# Minibinder mutations against an HTH hxlR-type domain-containing protein

Target, an HTH hxlR-type domain-containing protein: MRAKSFAGMTCSVAGALEAIGDRWAVLLLRDLALGLSRYDDLQASTGMPTTTLSTRLKHLEGAGLVARRPYQDNPPRFEYRLTEKGRDLWKVTTALREWGDRWNTNGLGAPTIEMVDARSGRPVVLALVDAETGEPVPRERARLRPGPAASPDVKRLLGETR

Starting binder: GYEKYESEDGEVYLYYNPDNGTLMAEVPKLRLLLYVDGNELDIYYKGDAYPFEFASREEAVALLLEVAQNPASYKEALRRYGIDLD

Backbone model:
């Protein structure tokens, strides 16, 4: 028998990756969140060939992350917008940007985009907080445990320390 | 999954995905891509996206193939199906 993969533990991550697709789709999600909506604007921003852009937008639409909306009637033309499900990926793109900035992946030595508190103007960052109290939790104290839907393989991996 | 086919003169590319049955025809010099998924035809043309729905997949594919076979006459092919992209 082949040993089971981390399917139960990574099921939600794998599902999220399947919904998103690839690196091009992530860049489209970023651009849509920044307010780009027209096909040619998305193409100019990402540099994708037409076939790649078209297939990635269709994929995101099929995954429920992107919707088409008409903006002209004669001839009919449509633009792209994030759905509620698509907008909820803002933490993922933010985390990618924070990691990319930390490791200077763009080679510029500084961020090109910053997230700030609209009220104070100060930069904000992603952090772990206690889900009940809202108090910060250092990454060093964070632990994974089996969830309510954990498979036996996940329970064995995470819940049994011998 | 897309299988890519090139016309003899290099002007047209066809892409077919046997896993889901989607079909594309690309004419780069015209900045034109036709994308058939089921009975839907999306046309990407000169930076804009145009959605169309046909009565059947066979009709959408027929238009796509007609454009691919004679891209110089693409506007006539589109007009026969009631499509005018300017």
């Amino acid at each position: 028998m082949r040993a089971k993969s981390f399917a139960g533990m990574t099921c939600s991550v794998a599902g999220a990756l399947e919904a998103i697709g690839d690196r091009w789709a992530v860049l489209l999600l970023r651009d849509l969140a920044l307010g780009l909506s027209r096909y040619d604007d998305l193409q100019a921003s990402t540099g994708m060939p037409t076939t790649t852009l078209s297939t990635r937008l269709k994929h995101l639409e099929g995954a429920g992350l992107v919707a088409r909306r008409p903006y002209q009637d004669n001839p009919p033309r449509f633009e792209y917008r994030l759905t509620e499900k698509g907008r909820d990926l803002w933490k993922v793109t933010t985390a990618l940007r924070e990691w990319g900035d930390r490791w200077n992946t763009n080679g510029l030595g500084a961020p090109t985009i910053e997230m700030v508190d609209a009220r104070s103007g100060r930069p904000v960052v992603l952090a772990l907080v206690d889900a009940e109290t809202g108090e910060p939790v250092p990454r060093e104290r964070a632990r994974l445990r089996p969830g309510p839907a954990a498979s036996p393989d996940v329970k064995r991996l995470l819940g049994e320390t011998r | 999954g897309y299988e890519k086919y090139e016309s003899e003169d290099g002007e047209v590319y066809l892409y077919y995905n046997p896993d889901n049955g989607t079909l594309m025809a690309e004419v780069p010099k015209l900045r034109l891509l036709l994308y058939v998924d089921g009975n839907e035809l999306d046309i990407y043309y000169k930076g804009d996206a145009y959605p169309f729905e046909f009565a059947s997949r066979e009709e959408a594919v027929a238009l796509l193939l007609e454009v691919a076979q004679n891209p110089a006459s693409y506007k006539e092919a589109l007009r026969r199906y009631g499509i005018d992209l300017d």

All structures and outcomes here are computed predictions, with nothing measured in the lab.

## 1. M24->Y

With the starting binder as the reference, M24->Y sharply lowered predicted affinity. Binder M24, on strand 3, had packed against target helix residues T51 and T55. The mutant gave no reliable pose, so a poor fit of the rigid ring is only an inference.

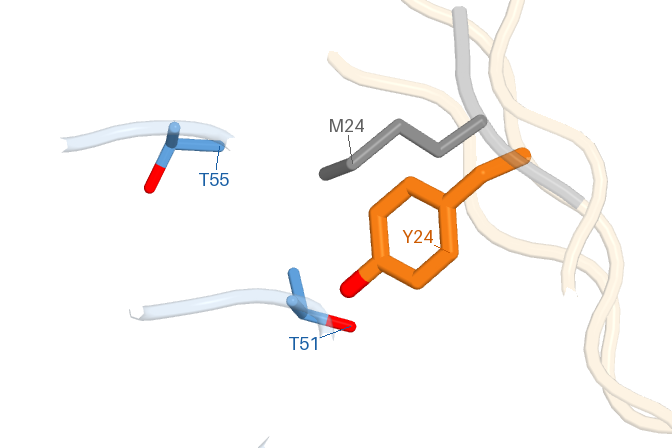
M24->Y near target T51 and T55, with the old side chain gray, the new one orange and target residues blue. Dashes in these pictures mark polar contacts in a single prediction; a bond that most other predictions lack is treated as absent in the text.

## 2. M24->W + Y35->H

M24->W + Y35->H was evaluated, and the predicted verdict was a large loss. Binder Y35, on strand 4, had lain against target S54, T55 and K58, beside the M24 contacts. Again the complex could not be modelled confidently. Either the bulky tryptophan or the smaller, polar histidine could have disrupted this patch.

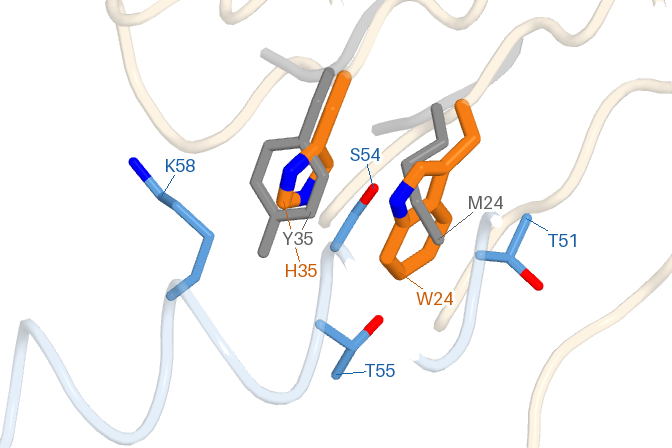
M24->W + Y35->H with target T51, S54, T55 and K58.

## 3. P51->A

The computed binding call for P51->A was a large gain. Both residues packed against target F78 from the binder's strand 6, so the contacts did not explain it. Alanine restores the backbone NH that proline lacks, which may have suited a strand that pairs with the target's own. This design became the reference.

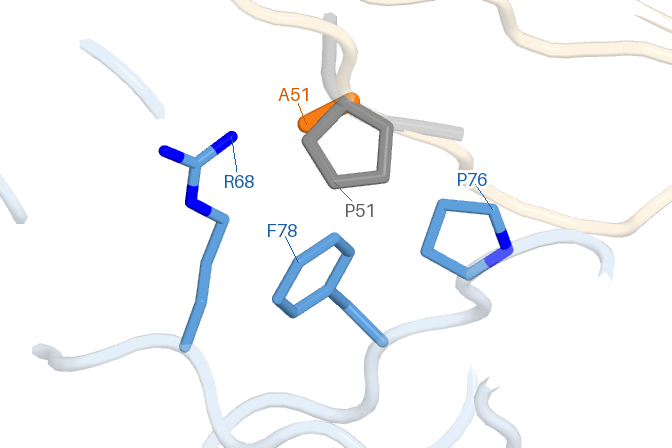
P51->A with target R68, P76 and F78.

## 4. A49->Y + L85->N

With A49->Y + L85->N, the binder was expected to bind about as tightly. On strand 6, Y49 kept the backbone hydrogen bond to target F78 and the packing on Y80, exchanged Y39 packing for R68 and F78, and hydrogen-bonded to R68. Binder loop residue 85 lost its faint contact with target P75 and R77. A large ring evidently fitted at 49, without net benefit, and the reference stayed.

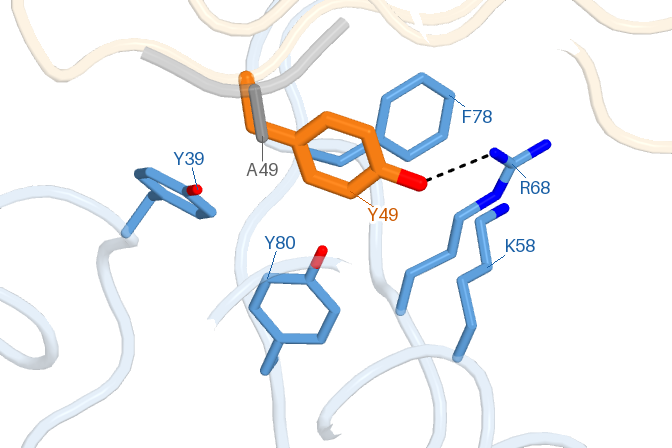
A49->Y with target Y39, R68, F78 and Y80.

## 5. Y50->I + L85->P

Relative to the reference, Y50->I + L85->P lowered predicted affinity. On strand 6, I50 still packed against target P75 and R77 and added P76, but lost tyrosine's hydrogen bond to R77. Binder P85 made no lasting contact. The missing bond may have mattered, though the proline could also have contributed.

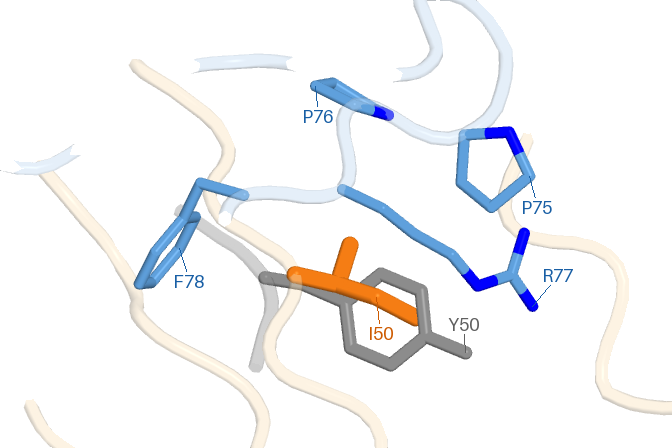
Y50->I with target P75, P76, R77 and F78.

## 6. Y2->F + A60->V

For Y2->F + A60->V, the predicted verdict was a gain. Binder loop residue 2 packed against target T55 with or without its hydroxyl, while position 60, in the binder's helix, stayed off the interface.

Elsewhere, binder Y44 gained a hydrogen bond to target Y80 and binder A51 a backbone bond to target P76, while binder E40 lost its salt bridges to target K58 and R68. The effect may have been indirect, and neither mutation could be credited alone. Both entered the reference.

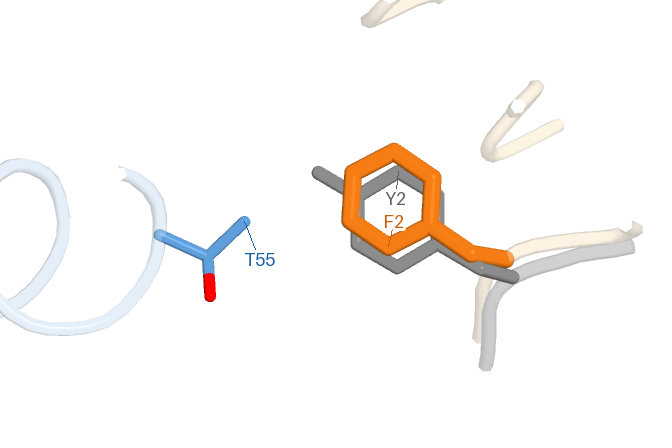
Y2->F with target T55.

## 7. M24->Y + A51->V

The computed call for M24->Y + A51->V was a large loss. Binder V51 kept alanine's contacts with target P76 and F78. Y24 still touched target T51 and T55, but binder F2, Y15 and Y35 each lost packing on that helix. Given design 1, the tyrosine was the likelier cause, perhaps by displacing its neighbors.

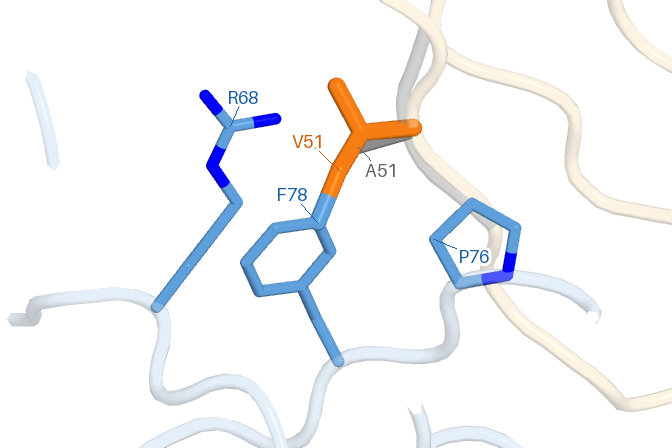
A51->V with target R68, P76 and F78.

## 8. Y44->W + F52->Y

With Y44->W + F52->Y, predicted binding was about as tight as before. On strand 5, W44 kept the packing on target Y39 and S54 and the hydrogen bond to Y80, and also reached K58. Binder residue 52 stayed against target P76. Binder Y35 lost contact with target S54 and T55, possibly offsetting the additions. Neither mutation was kept.

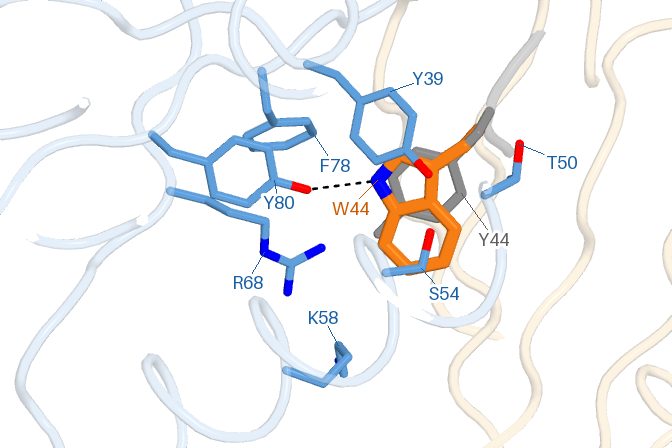
Y44->W with target Y39, S54, K58 and Y80.

## 9. T22->I + Y35->F

Against the reference, T22->I + Y35->F raised predicted affinity. Binder position 22, on strand 3, had no stable target contact either way, and F35 covered target S54, T55 and K58 as tyrosine had. Binder D37 took over the salt bridge to target K58 from binder D42, and binder E26 reached target T50.

Isoleucine may have supported the sheet, or the less polar ring may have suited the helix surface. The pair was carried forward as the new reference.

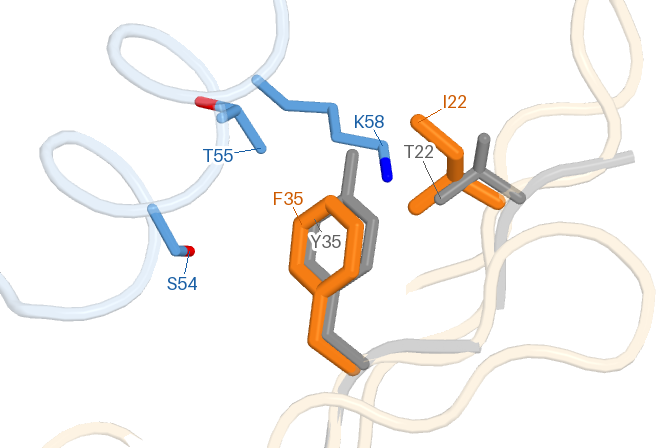
T22->I + Y35->F with target S54, T55 and K58.

## 10. A49->E

A49->E drew a predicted verdict of a large loss. Binder E49 kept the backbone bond to target F78 and added a salt bridge to R68 and a hydrogen bond to Y80. However, the bonds from binder Y44 to target Y80 and from binder A51 to target P76 disappeared. Since tyrosine had been tolerated here, the cost of partly burying a charge seemed a better explanation than size.

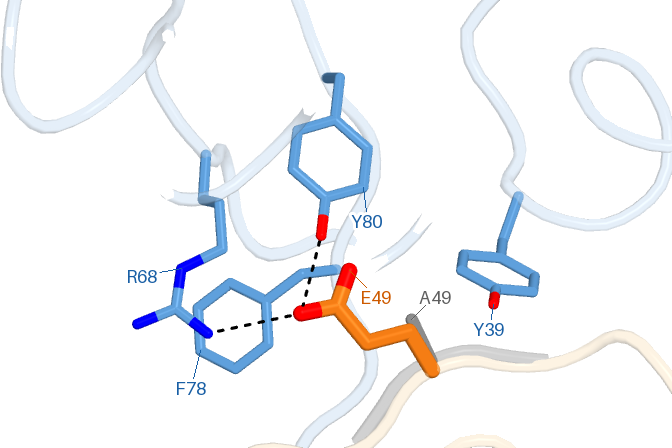
A49->E with target Y39, R68, F78 and Y80.

## 11. A51->D

The computed binding call for A51->D was essentially no change. Binder D51 preserved the backbone bond to target P76 and the packing on F78, and added a salt bridge to R68. That attraction may only have repaid the cost of stripping water from the charges. The reference kept alanine.

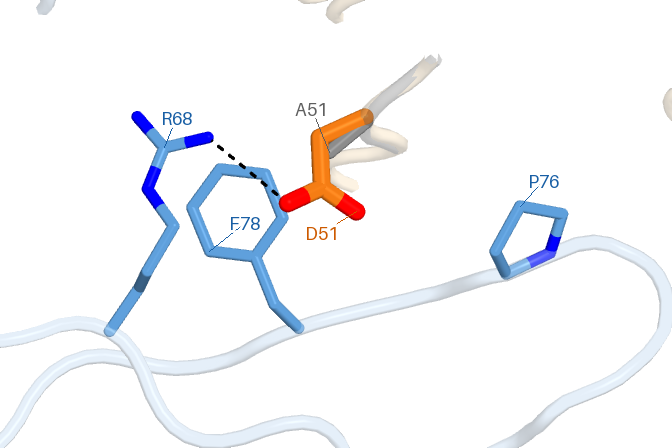
A51->D with target R68, P76 and F78.

## 12. F35->Y + L85->F

With F35->Y + L85->F, the binder was expected to bind much less tightly. Binder Y35 touched target S54 and K58 but no longer T55, and F85 made no stable contact. The D37 and E26 contacts gained by the binder in design 9 vanished. This fitted a preference for phenylalanine at 35, although the loop mutation prevented a clean test.

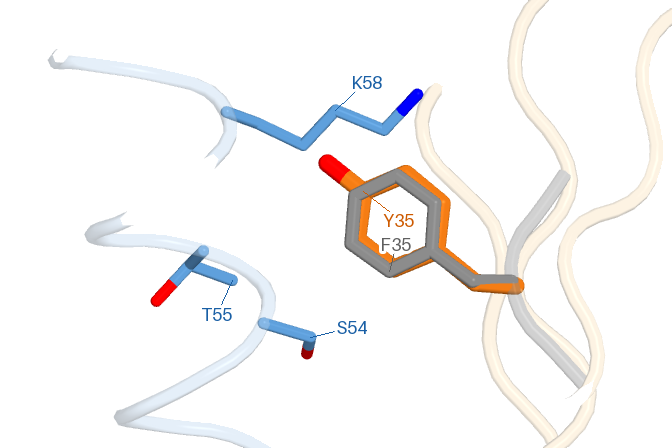
F35->Y with target S54, T55 and K58.

## 13. I22->E + A49->S

Compared with the reference, I22->E + A49->S lowered predicted affinity. Binder E22 only grazed target K58. Binder S49 kept the F78 contacts and added packing on target Y39 and another hydrogen bond to the F78 backbone. Both mutations replaced a nonpolar side chain with a polar one, but the contacts did not reveal which was costly.

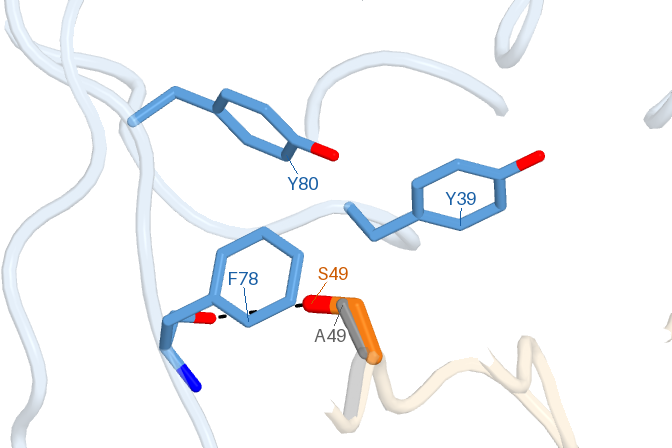
A49->S with target Y39, F78 and Y80.

## 14. F35->K + D48->E

For F35->K + D48->E, the predicted verdict was a large loss. Binder F35 had packed on the target helix, and binder D48, on strand 6, had formed a salt bridge with target R77. No trustworthy pose emerged. Lysine removed the ring and plausibly repelled target K58, though the longer acid at 48 may also have hurt.

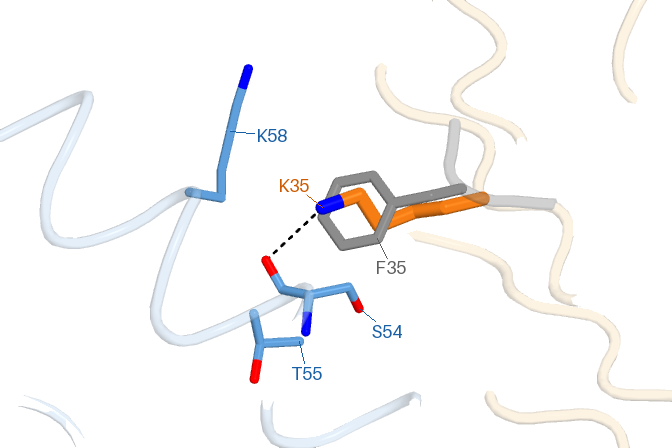
F35->K with target S54, T55 and K58.

## 15. A51->I + F52->D

The computed call for A51->I + F52->D was a large loss. Binder I51 packed against target R68 and F78 but lost the backbone bond to P76, and D52 gave up phenylalanine's packing on that proline. This end of strand 6 thus lost both holds on the target loop, a likely reason for the drop.

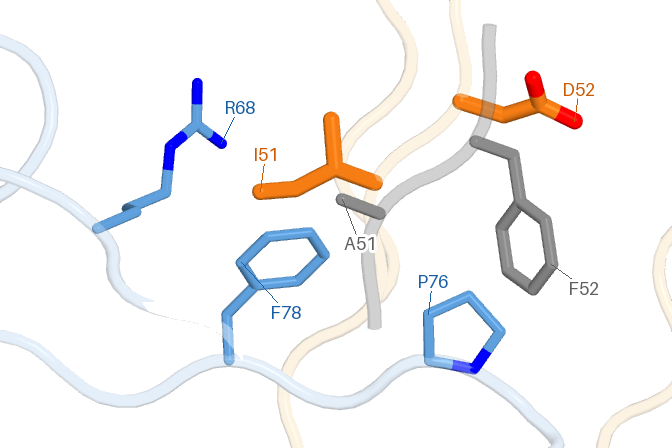
A51->I + F52->D with target R68, P76 and F78.

## 16. M24->V + D37->A

With M24->V + D37->A, much weaker binding was expected. The shorter V24 no longer reached target T51 or T55. On strand 4, A37 lost the salt bridge to target K58, which binder D42 picked up. That compensation pointed to the lost methionine packing, though the two effects were not separated.

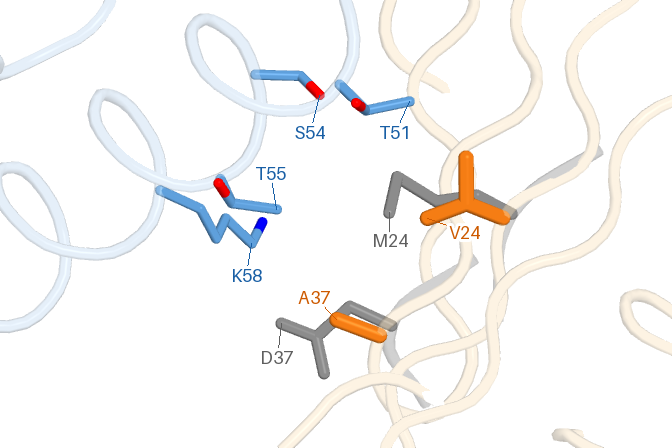
M24->V + D37->A with target T51, S54, T55 and K58.

## 17. L33->Y + A51->E

Against the reference, L33->Y + A51->E sharply lowered predicted affinity. Binder L33, on strand 4, had packed on target T50 and T51, whereas Y33 touched only T50. Binder E51 kept alanine's contacts and formed a salt bridge with target R68. Aspartate had done the same with a neutral result, making the ring at 33 the stronger suspect.

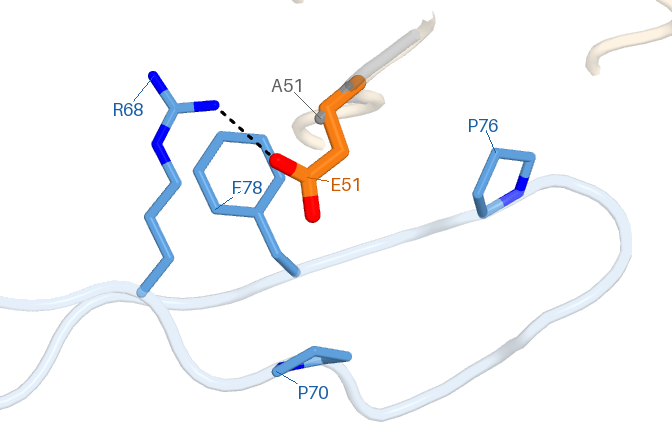
A51->E with target R68, P70, P76 and F78.

## What the predictions favor

The best design was number 9, which carried Y2->F + T22->I + Y35->F + P51->A + A60->V. It had a confidently modelled interface and was predicted to bind far better than the start.

Final binder: GFEKYESEDGEVYLYYNPDNGILMAEVPKLRLLLFVDGNELDIYYKGDAYAFEFASREEVVALLLEVAQNPASYKEALRRYGIDLD

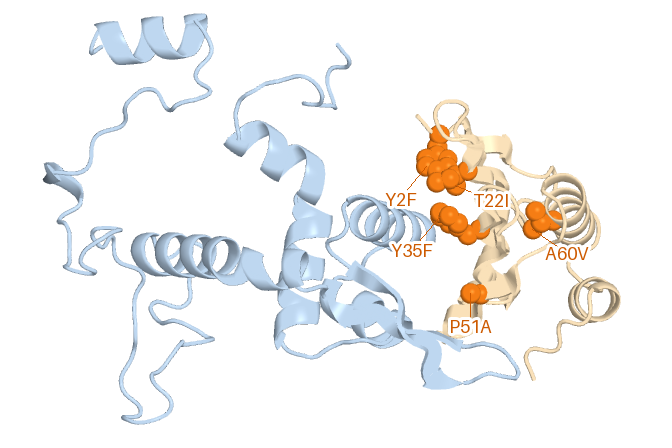
The final complex, with the target pale blue, the binder pale orange and side chains that differ from the start as orange spheres.

Against target T50, T51, S54 and T55, the predictions favored mostly nonpolar packing from binder F2, Y15, M24, L33 and F35. Methionine suited position 24, where every replacement, larger or smaller, came with a large loss. Designs with tyrosine at 33, or histidine or lysine at 35, also fared badly, although each carried a second mutation.

Along target P75 to F78, the predictions favored backbone pairing through binder A49 and A51, flanked by aromatic rings at 50 and 52. Binder Y50 also hydrogen-bonded to target R77, and an aromatic at binder 44 linked target Y39, S54 and Y80. Proline at 51 and glutamate at 49 were the clearest things to avoid.

Binder acids D37, E40, D42 and D48 complemented target K58, R68 and R77, but extra salt bridges to R68 brought no predicted gain. Preserving the packing and backbone pairing appeared to matter more than adding charge.